# A minibinder on the strands of CheW

An isoleucine on a β-strand of CheW offers a partner both a branched hydrocarbon side chain to lean against and a backbone to hydrogen-bond with. The site around it combines further isoleucines with arginines and glutamates. The target is the purine-binding chemotaxis protein CheW from Halarsenatibacteraceae, and the binder is a 75-residue miniprotein.

Target sequence: MVKTNSGSMEDSSTDFEEKQYIVFSAGNQDFGVEIMQTREIINMSELTDMPNSPDFIKGIVNLRGEIVPIVDLEKRLMKNDTSLSADEGRIIVVSINENLVGMQVNQVEGIIRLDTSKIGQAPDITTSVRSNFIKGVGKLEERLLIILDLVNVLTAEEVEQIEELDTE

Starting binder: QRYLRRRRYISPEQREELLREFGQWPILDLSRNVRFDEVGEEMKRVLEEAAAEGVEITEEERYEIFREILERAQQ

A model of the two together, with the target as the first chain:
Amino acid sequence: MVKTNSGSMEDSSTDFEEKQYIVFSAGNQDFGVEIMQTREIINMSELTDMPNSPDFIKGIVNLRGEIVPIVDLEKRLMKNDTSLSADEGRIIVVSINENLVGMQVNQVEGIIRLDTSKIGQAPDITTSVRSNFIKGVGKLEERLLIILDLVNVLTAEEVEQIEELDTE
Amino acid sequence: QRYLRRRRYISPEQREELLREFGQWPILDLSRNVRFDEVGEEMKRVLEEAAAEGVEITEEERYEIFREILERAQQ
């Protein structure tokens, strides 16, 4: 964005601003992620099993000639061992260290605007979501959204394992 | 081609009406496949054209442009 000095009302000393979030569901819980963290949203397609893959990889899909490993986000985020079937939901494609990864979710509801100053700390509430993935909690009307940082869903070691798939 | 005129985007009066009726912006639909890099490039192109024509775009108008581009990108 080009900065101008005339007529601008923006104050660079503040951090709060409105951002767009994708609202999606996993494990009967509502989540939000910044749209800027994502590359695309696609329907589920036929998954190919990948022998010797790490447990967190559900399978792979071919996205316009690229191999994209798929992570079952419900299984990853929730304390239970529940998972989606291979033909349900949507895929949110992200780039982690220049590698495409697909995050399988139950449903994508849409995009909302949230004032980032209204995203609070994860409170003392007990949740079924593992707390190390929670960036904060936002509000949508009367609903609470658990805000995620999708680049932190995988460990550095797991990202290295994915990088090895691209080189082979 | 897009029309990049100040009067063709959400007016202050339309913005006030939307806020009064719903309390916040409605949720934008994502029922089809969409590539956000393509949405981002089109947004950049539209905003650069507006700047070249000396047209100022409000945040509300920017969001309306985003909504239109997003809807078209879902194919």
């Amino acid at each position: 964005m080009v900065k101008t000095n005339s007529g601008s009302m923006e104050d660079s000393s503040t951090d709060f601003e409105e951002k767009q979030y994708i609202v999606f569901s996993a494990g009967n819980q509502d989540f939000g992620v910044e749209i800027m963290q994502t590359r695309e949203i696609i329907n589920m397609s036929e998954l190919t099993d990948m022998p010797n893959s790490p447990d967190f990889i559900k399978g792979i899909v071919n996205l316009r000639g690229e191999i994209v490993p798929i992570v079952d986000l419900e299984k990853r985020l929730m304390k239970n061992d529940t998972s989606l079937s291979a033909d349900e939901g949507r895929i949110i494609v992200v780039s982690i260290n220049e590698n495409l990864v697909g995050m399988q979710v139950n449903q994508v509801e849409g995009i909302i605007r949230l004032d980032t100053s209204k995203i609070g700390q994860a409170p003392d509430i007990t949740t079924s979501v593992r707390s190390n993935f929670i960036k904060g909690v936002g509000k949508l009307e009367e609903r609470l959204l658990i805000i995620l940082d999708l680049v932190n869903v995988l460990t550095a070691e797991e990202v290295e394992q994915i990088e090895e798939l691209d080189t082979e | 081609q897009r029309y990049l005129r100040r009067r063709r985007y959400i007016s202050p009066e339309q913005r006030e009406e939307l806020l009064r009726e719903f309390g916040q912006w409605p949720i934008l639909d994502l029922s089809r496949n969409v590539r956000f890099d393509e949405v981002g490039e089109e947004m950049k192109r539209v905003l650069e054209e507006a700047a070249a024509e000396g047209v100022e775009i409000t945040e509300e108008e920017r969001y309306e442009i985003f909504r239109e581009i997003l809807e078209r990108a879902q194919q």

Every structure and outcome here comes from computational prediction, with nothing measured in an assay.

In the starting model, a binder loop runs along the target's strands. Binder L28 pairs its backbone with that isoleucine, target I111, while binder V34 and F36 pair with target I41 and R39. The binder's third and fourth helices add side-chain contacts. Edits always refer to the binder, and each mutant is made from and compared with the current lead, initially the starting design.

## 1. R35E+F36L

With R35E+F36L, predicted binding is much weaker. In the lead, binder R35 ends the loop, lying against target E40 and near the like-charged R64. Binder F36 begins the third helix, among target I22, I35, T38, R39, E40, I41 and I111. The mutant reverses the charge of one residue and shrinks the other, and it has no reliable docked structure. This result alone cannot apportion the blame.

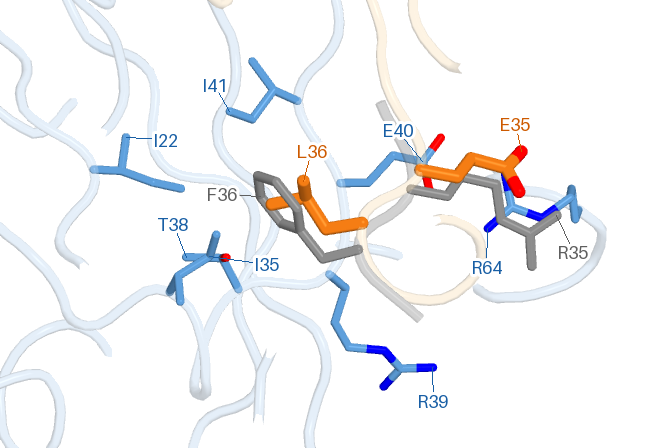
R35E+F36L beside target I22, I35, E40, I41 and R64, with old side chains gray, new ones orange and target residues blue. The close-ups each come from a single predicted structure, whose polar contacts are dashed; the text goes by what most predictions agree on, which may be fewer bonds.

## 2. R35I+F36R

R35I+F36R also makes predicted binding far weaker. No convincing complex emerges. Arginine at binder position 36 would bring a charge into a patch rich in isoleucine, which is usually costly, while isoleucine at 35 gives up the reach and charge of the original side chain. Either could account for the loss.

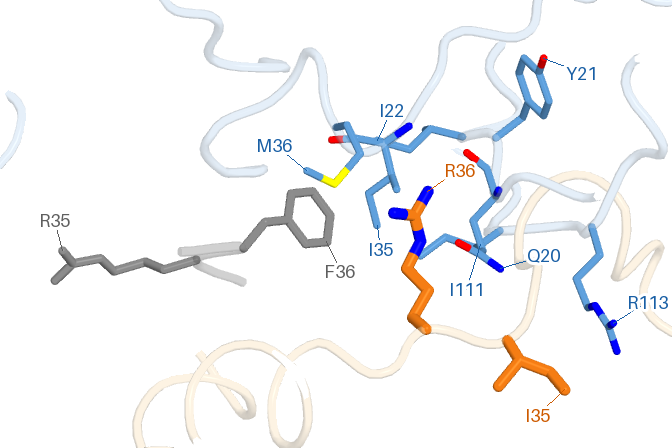
R35I+F36R laid onto the earlier pose, near target I22, I35, M36 and I111.

## 3. L28F

Predicted binding is much weaker for L28F. The loop's leucine both hydrogen-bonds through its backbone to target I111 and rests against that residue. With phenylalanine, the binder's placement becomes uncertain. The side chain is still hydrophobic, so shape is the likelier problem: a rigid ring may not fit where the backbones pair.

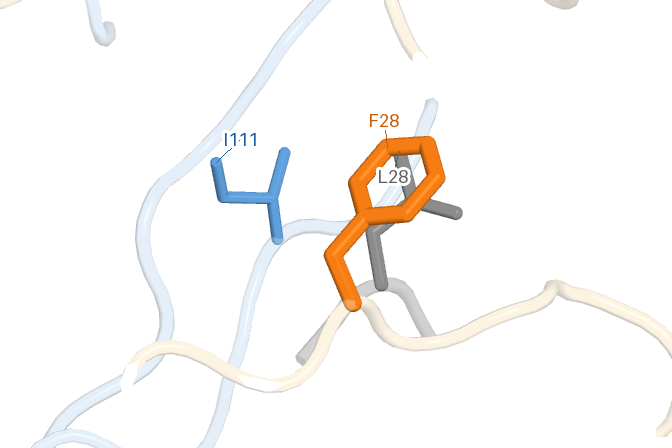
L28F next to target I111.

## 4. F36L

F36L alone gives stronger predicted binding. Leucine touches less of the target than phenylalanine did, keeping target I35 and I41 and the backbone bond to R39. However, binder D37 now lies against R39 and pairs with its backbone, and binder L30 reaches I41. Binder I27 loses target L140, and the side-chain contact of binder L28 with I111 disappears.

The smaller residue may let the neighbouring backbone settle against the strand. Its success also points to R35E, alone or in combination, as the liability in mutant 1. F36L is carried forward.

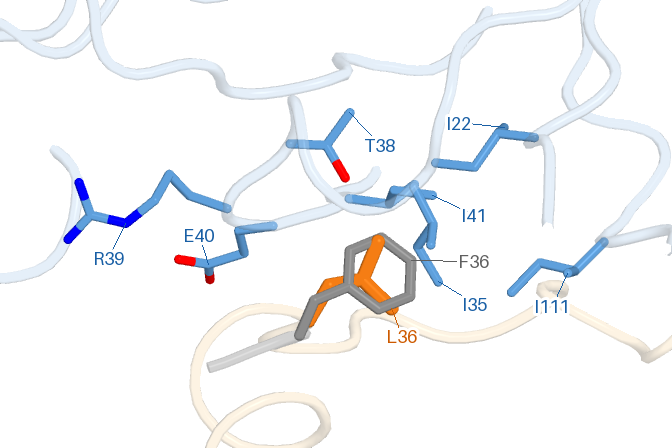
F36L among target I22, I35, R39, I41 and I111.

## 5. R2I

R2I leaves predicted binding about the same. Neither arginine nor isoleucine at this position in the first helix has a lasting contact with CheW, so the lost charge has no evident partner to affect. The edit is not kept.

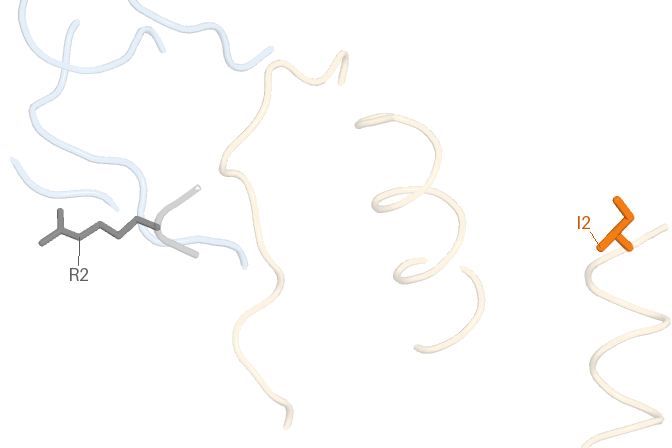
R2I with the old binder laid onto the new pose and no target residue close enough to draw.

## 6. V34S

For V34S, predicted binding is far weaker. Binder V34 pairs its backbone with target I41. Serine could make the same bond in principle, yet the mutant finds no dependable pose. Valine's branched side chain favors an extended backbone and suits a nonpolar neighbour, so the small, polar serine probably supports the pairing less well.

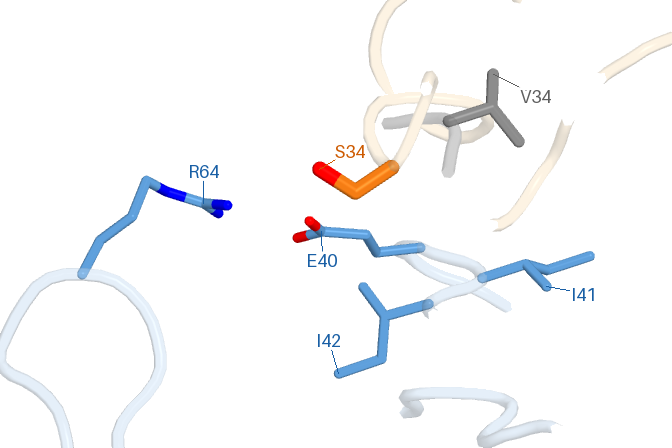
V34S laid onto the earlier pose, beside target E40, I41, I42 and R64.

## 7. L30V

Predicted binding becomes stronger with L30V. The loop's leucine touched target I22, I41, V108, G110 and I111. Valine retains V108, G110 and I111, along with the backbone hydrogen bond to target R90. The pose shifts, bringing binder L36 against target I22, V34 against I41, and I27 back against L140.

As at position 36, a somewhat smaller hydrophobic residue appears to make room for its neighbours. The current lead now carries L30V+F36L.

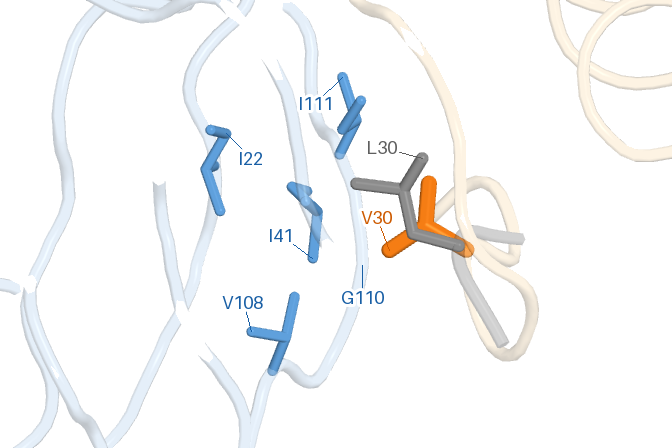
L30V among target I22, I41, V108, G110 and I111.

## 8. Y9I

Y9I makes no appreciable difference to predicted binding. The tyrosine, in an early binder loop, only grazed target N28 and Q29. Isoleucine has no persistent contact, and although the pose moves, that peripheral touch seems dispensable. The lead stands.

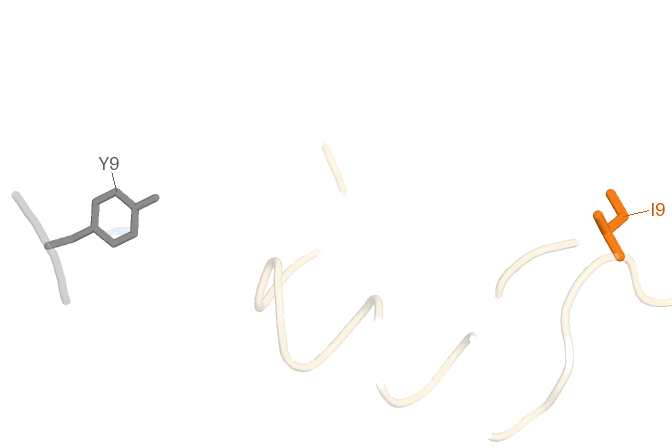
Y9I with the old binder laid onto the new pose and no target residue in drawing range.

## 9. I10L

With I10L, predicted binding is essentially unchanged. Binder I10 rested on target L144, and leucine loses this contact as the pose shifts. Even a hydrophobic contact can evidently contribute little when it lies outside the main site. The edit is set aside.

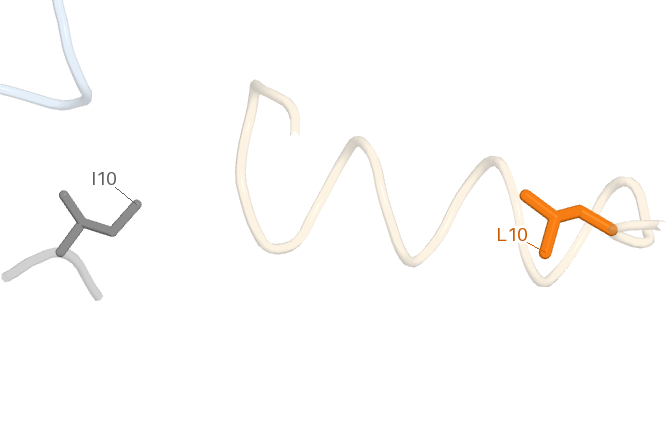
I10L with the old binder laid onto the new pose and no target residue near enough to show.

## 10. R35S

R35S yields weaker predicted binding. Serine merely brushes target R39 and E40, whereas arginine lay against E40 and R64. The pose changes, and binder L36 loses target I22. Removing a positive charge near R64 might look helpful, but arginine's long chain, and perhaps its charge near E40, seem to outweigh any repulsion. R35 stays.

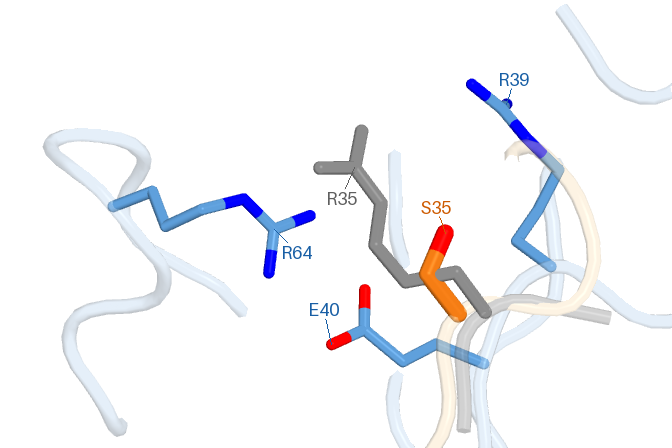
R35S beside target R39, E40 and R64.

## 11. I27K+K44E

Predicted binding is much weaker with I27K+K44E. Binder I27 lay across target E109, G110, I112 and L140, and lysine holds none of them, despite the opposite charge of E109. In the third helix, binder K44 had no steady partner, and glutamate only skims target M36. The binder shifts, and its E59 loses a hydrogen bond involving the backbone with target R113. Losing the isoleucine's nonpolar surface is the more obvious explanation, although the edits are not tested separately.

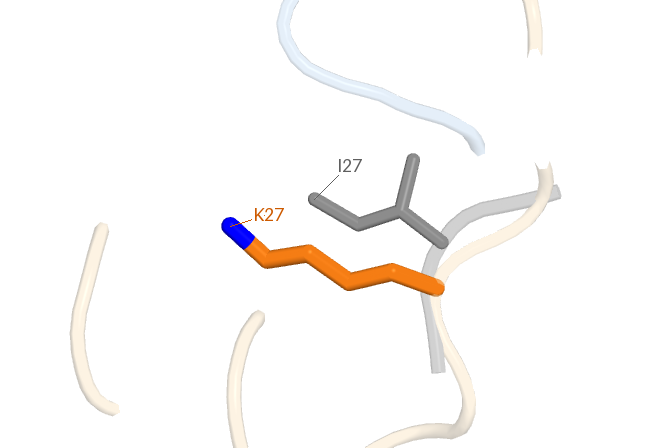
I27K with the old binder laid onto the new pose and no target residue close enough to draw.

## 12. I10N+L28D

I10N+L28D leads to far weaker predicted binding. The lead's contacts, binder I10 with target L144 and binder L28 with target I111, give way to a complex that cannot be placed with confidence. Mutant 9 lost the L144 contact without harm, so suspicion falls on an aspartate beside the nonpolar I111. An effect of I10N cannot be excluded.

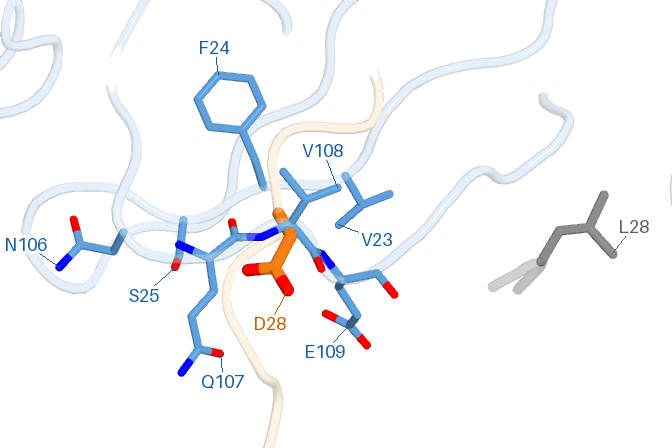
L28D laid onto the earlier pose, near target F24, Q107, V108 and E109.

## 13. D29P+G40Q

D29P+G40Q makes predicted binding stronger. Neither original residue had a steady contact. Proline in the loop now lightly touches target E109 and G110, while glutamine in the third helix lies against target I35 and hydrogen-bonds to its backbone.

In the shifted pose, binder W25 hydrogen-bonds to target D115, binder Y63 bonds to the backbone of R113, and binder R62 meets F16. Binder I27 loses target L140, F66 loses Q20, and E59 loses its hydrogen bond to R113. Proline may stiffen the loop, and glutamine may steady the helix as well as adding contact, but neither can be credited alone. Both join the current lead.

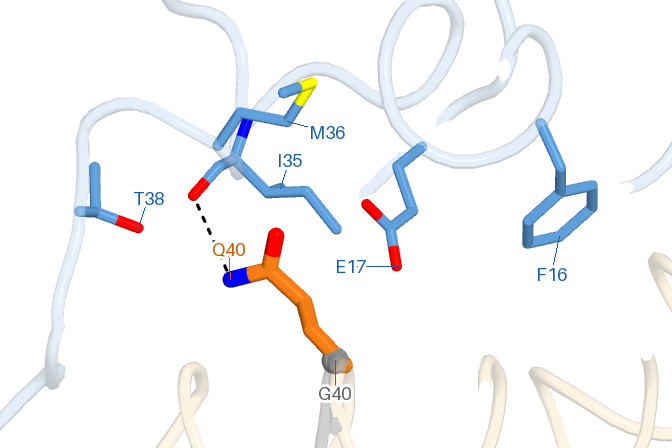
G40Q near target F16, E17, I35, M36 and T38.

## 14. V30A+L70V

For V30A+L70V, predicted binding is much weaker. In the lead, binder V30 sits against target I41, G110 and I111, and binder L70 reaches I111 from the fourth helix. Shortening both leaves no trustworthy pose. The pair probably strips too much cover from I111, and valine also suits a helix less well than leucine. Which edit matters more is unresolved.

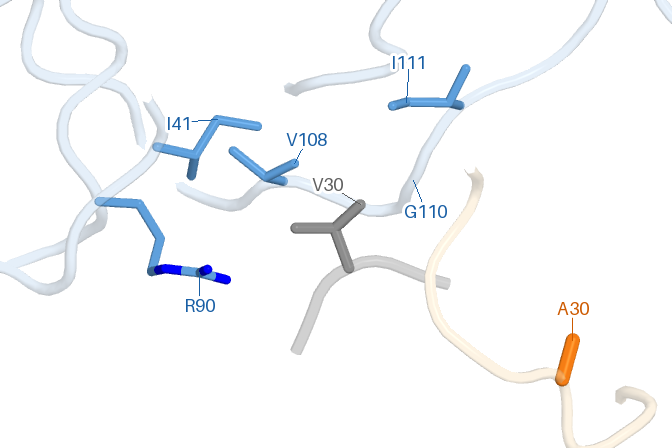
V30A laid onto the earlier pose, among target I41, R90, V108, G110 and I111.

## 15. R15D+L19K

Predicted binding holds level with R15D+L19K. Both positions are in the second helix and have no regular target contact before or after. The pose nevertheless shifts. Binder W25 loses its bond to target D115, and binder M43 and R62 leave F16. Binder F66 regains target Q20, while E59 recovers its bond to R113 but approaches the like-charged E18. These changes may offset one another, and neither edit is kept.

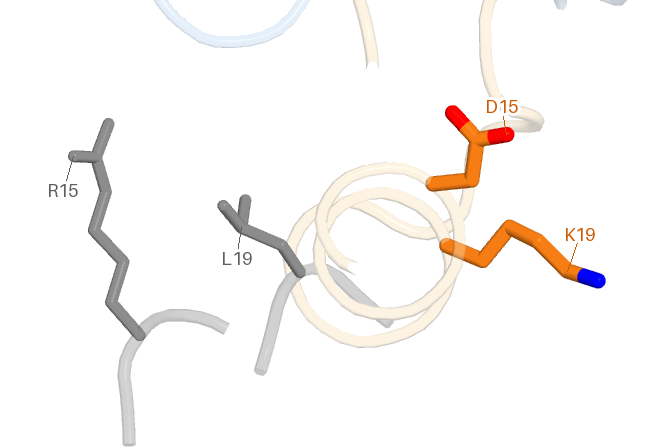
R15D+L19K with the old binder laid onto the new pose and no target residue within drawing distance.

## 16. L28V+R62K

L28V+R62K leaves predicted binding much as it was. Valine preserves the backbone pairing with target I111, and lysine in the fourth helix rests on target F16 as arginine did. Hydrogen bonds from binder Q24, W25 and Y63 to target E141, D115 and R113, respectively, vanish at no clear cost. Taken with mutants 3 and 12, this suggests that position 28 prefers an aliphatic side chain. The lead is unchanged.

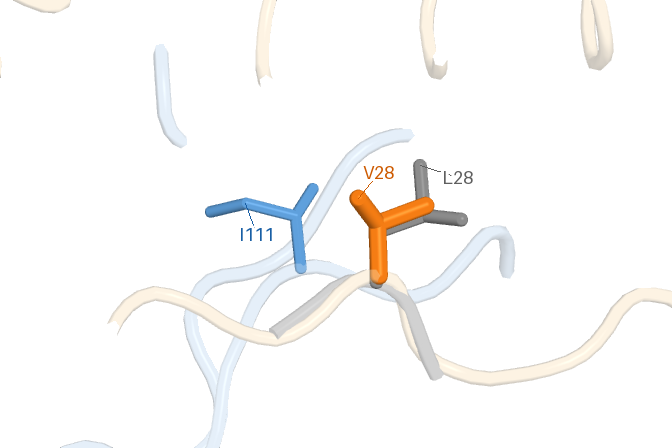
L28V next to target I111.

## 17. R35N

With R35N, predicted binding is far weaker. Asparagine keeps no stable contact where arginine met target E40 and R64. The binder moves, its Q24 losing target L140 and the bond to E141, and its W25 losing D115. This supports a need for arginine's reach or charge, though the contacts do not clearly explain why asparagine fares worse than serine.

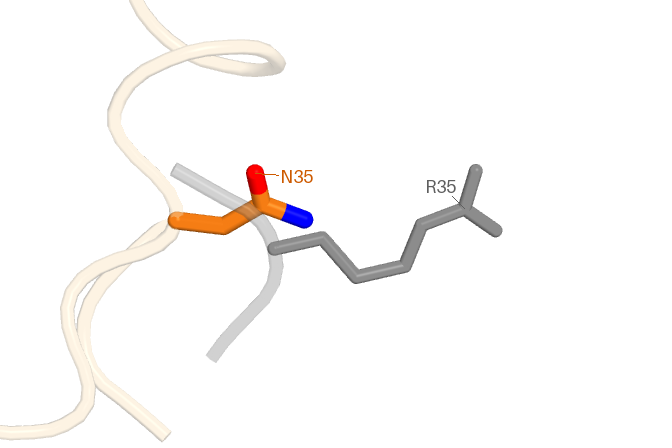
R35N with the old binder laid onto the new pose and no target residue close enough to show.

## The resulting design

The best design overall is mutant 13, which carries D29P+L30V+F36L+G40Q. Its predicted binding is much stronger than that of the starting design, and its interface is modelled with confidence.

Final binder: QRYLRRRRYISPEQREELLREFGQWPILPVSRNVRLDEVQEEMKRVLEEAAAEGVEITEEERYEIFREILERAQQ

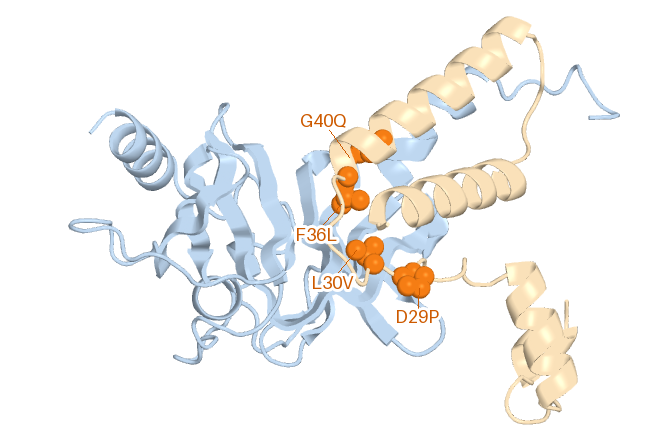
The whole final complex, with the target pale blue, the binder pale orange and side chains that differ from the start as orange spheres.

## What CheW wants from a binder

The predictions favor a binder that pairs its backbone with the target's strands: binder position 28 with target I111, 34 with I41, and 36 and 37 with R39. Around these bonds they favor medium-sized aliphatic side chains, with leucine or valine at 28, valine at 30 and 34, and leucine at 36. Binder I27 and L70 are worth keeping, although each was changed only as part of a pair.

Arginine is the preferred residue at binder position 35, beside target E40, despite the nearby R64. Proline at 29 and glutamine at 40 are favored together. Edits at binder positions 2, 9, 15 and 19, and leucine at 10, make little predicted difference.

The models argue against phenylalanine at 28, serine at 34 and short polar residues at 35. With less certainty, they also disfavor charges at 27, 28 or 36, and trimming 30 to alanine while shortening 70. On this surface, a side chain that lets its neighbours fit appears to be worth more than a larger one that touches more of the target.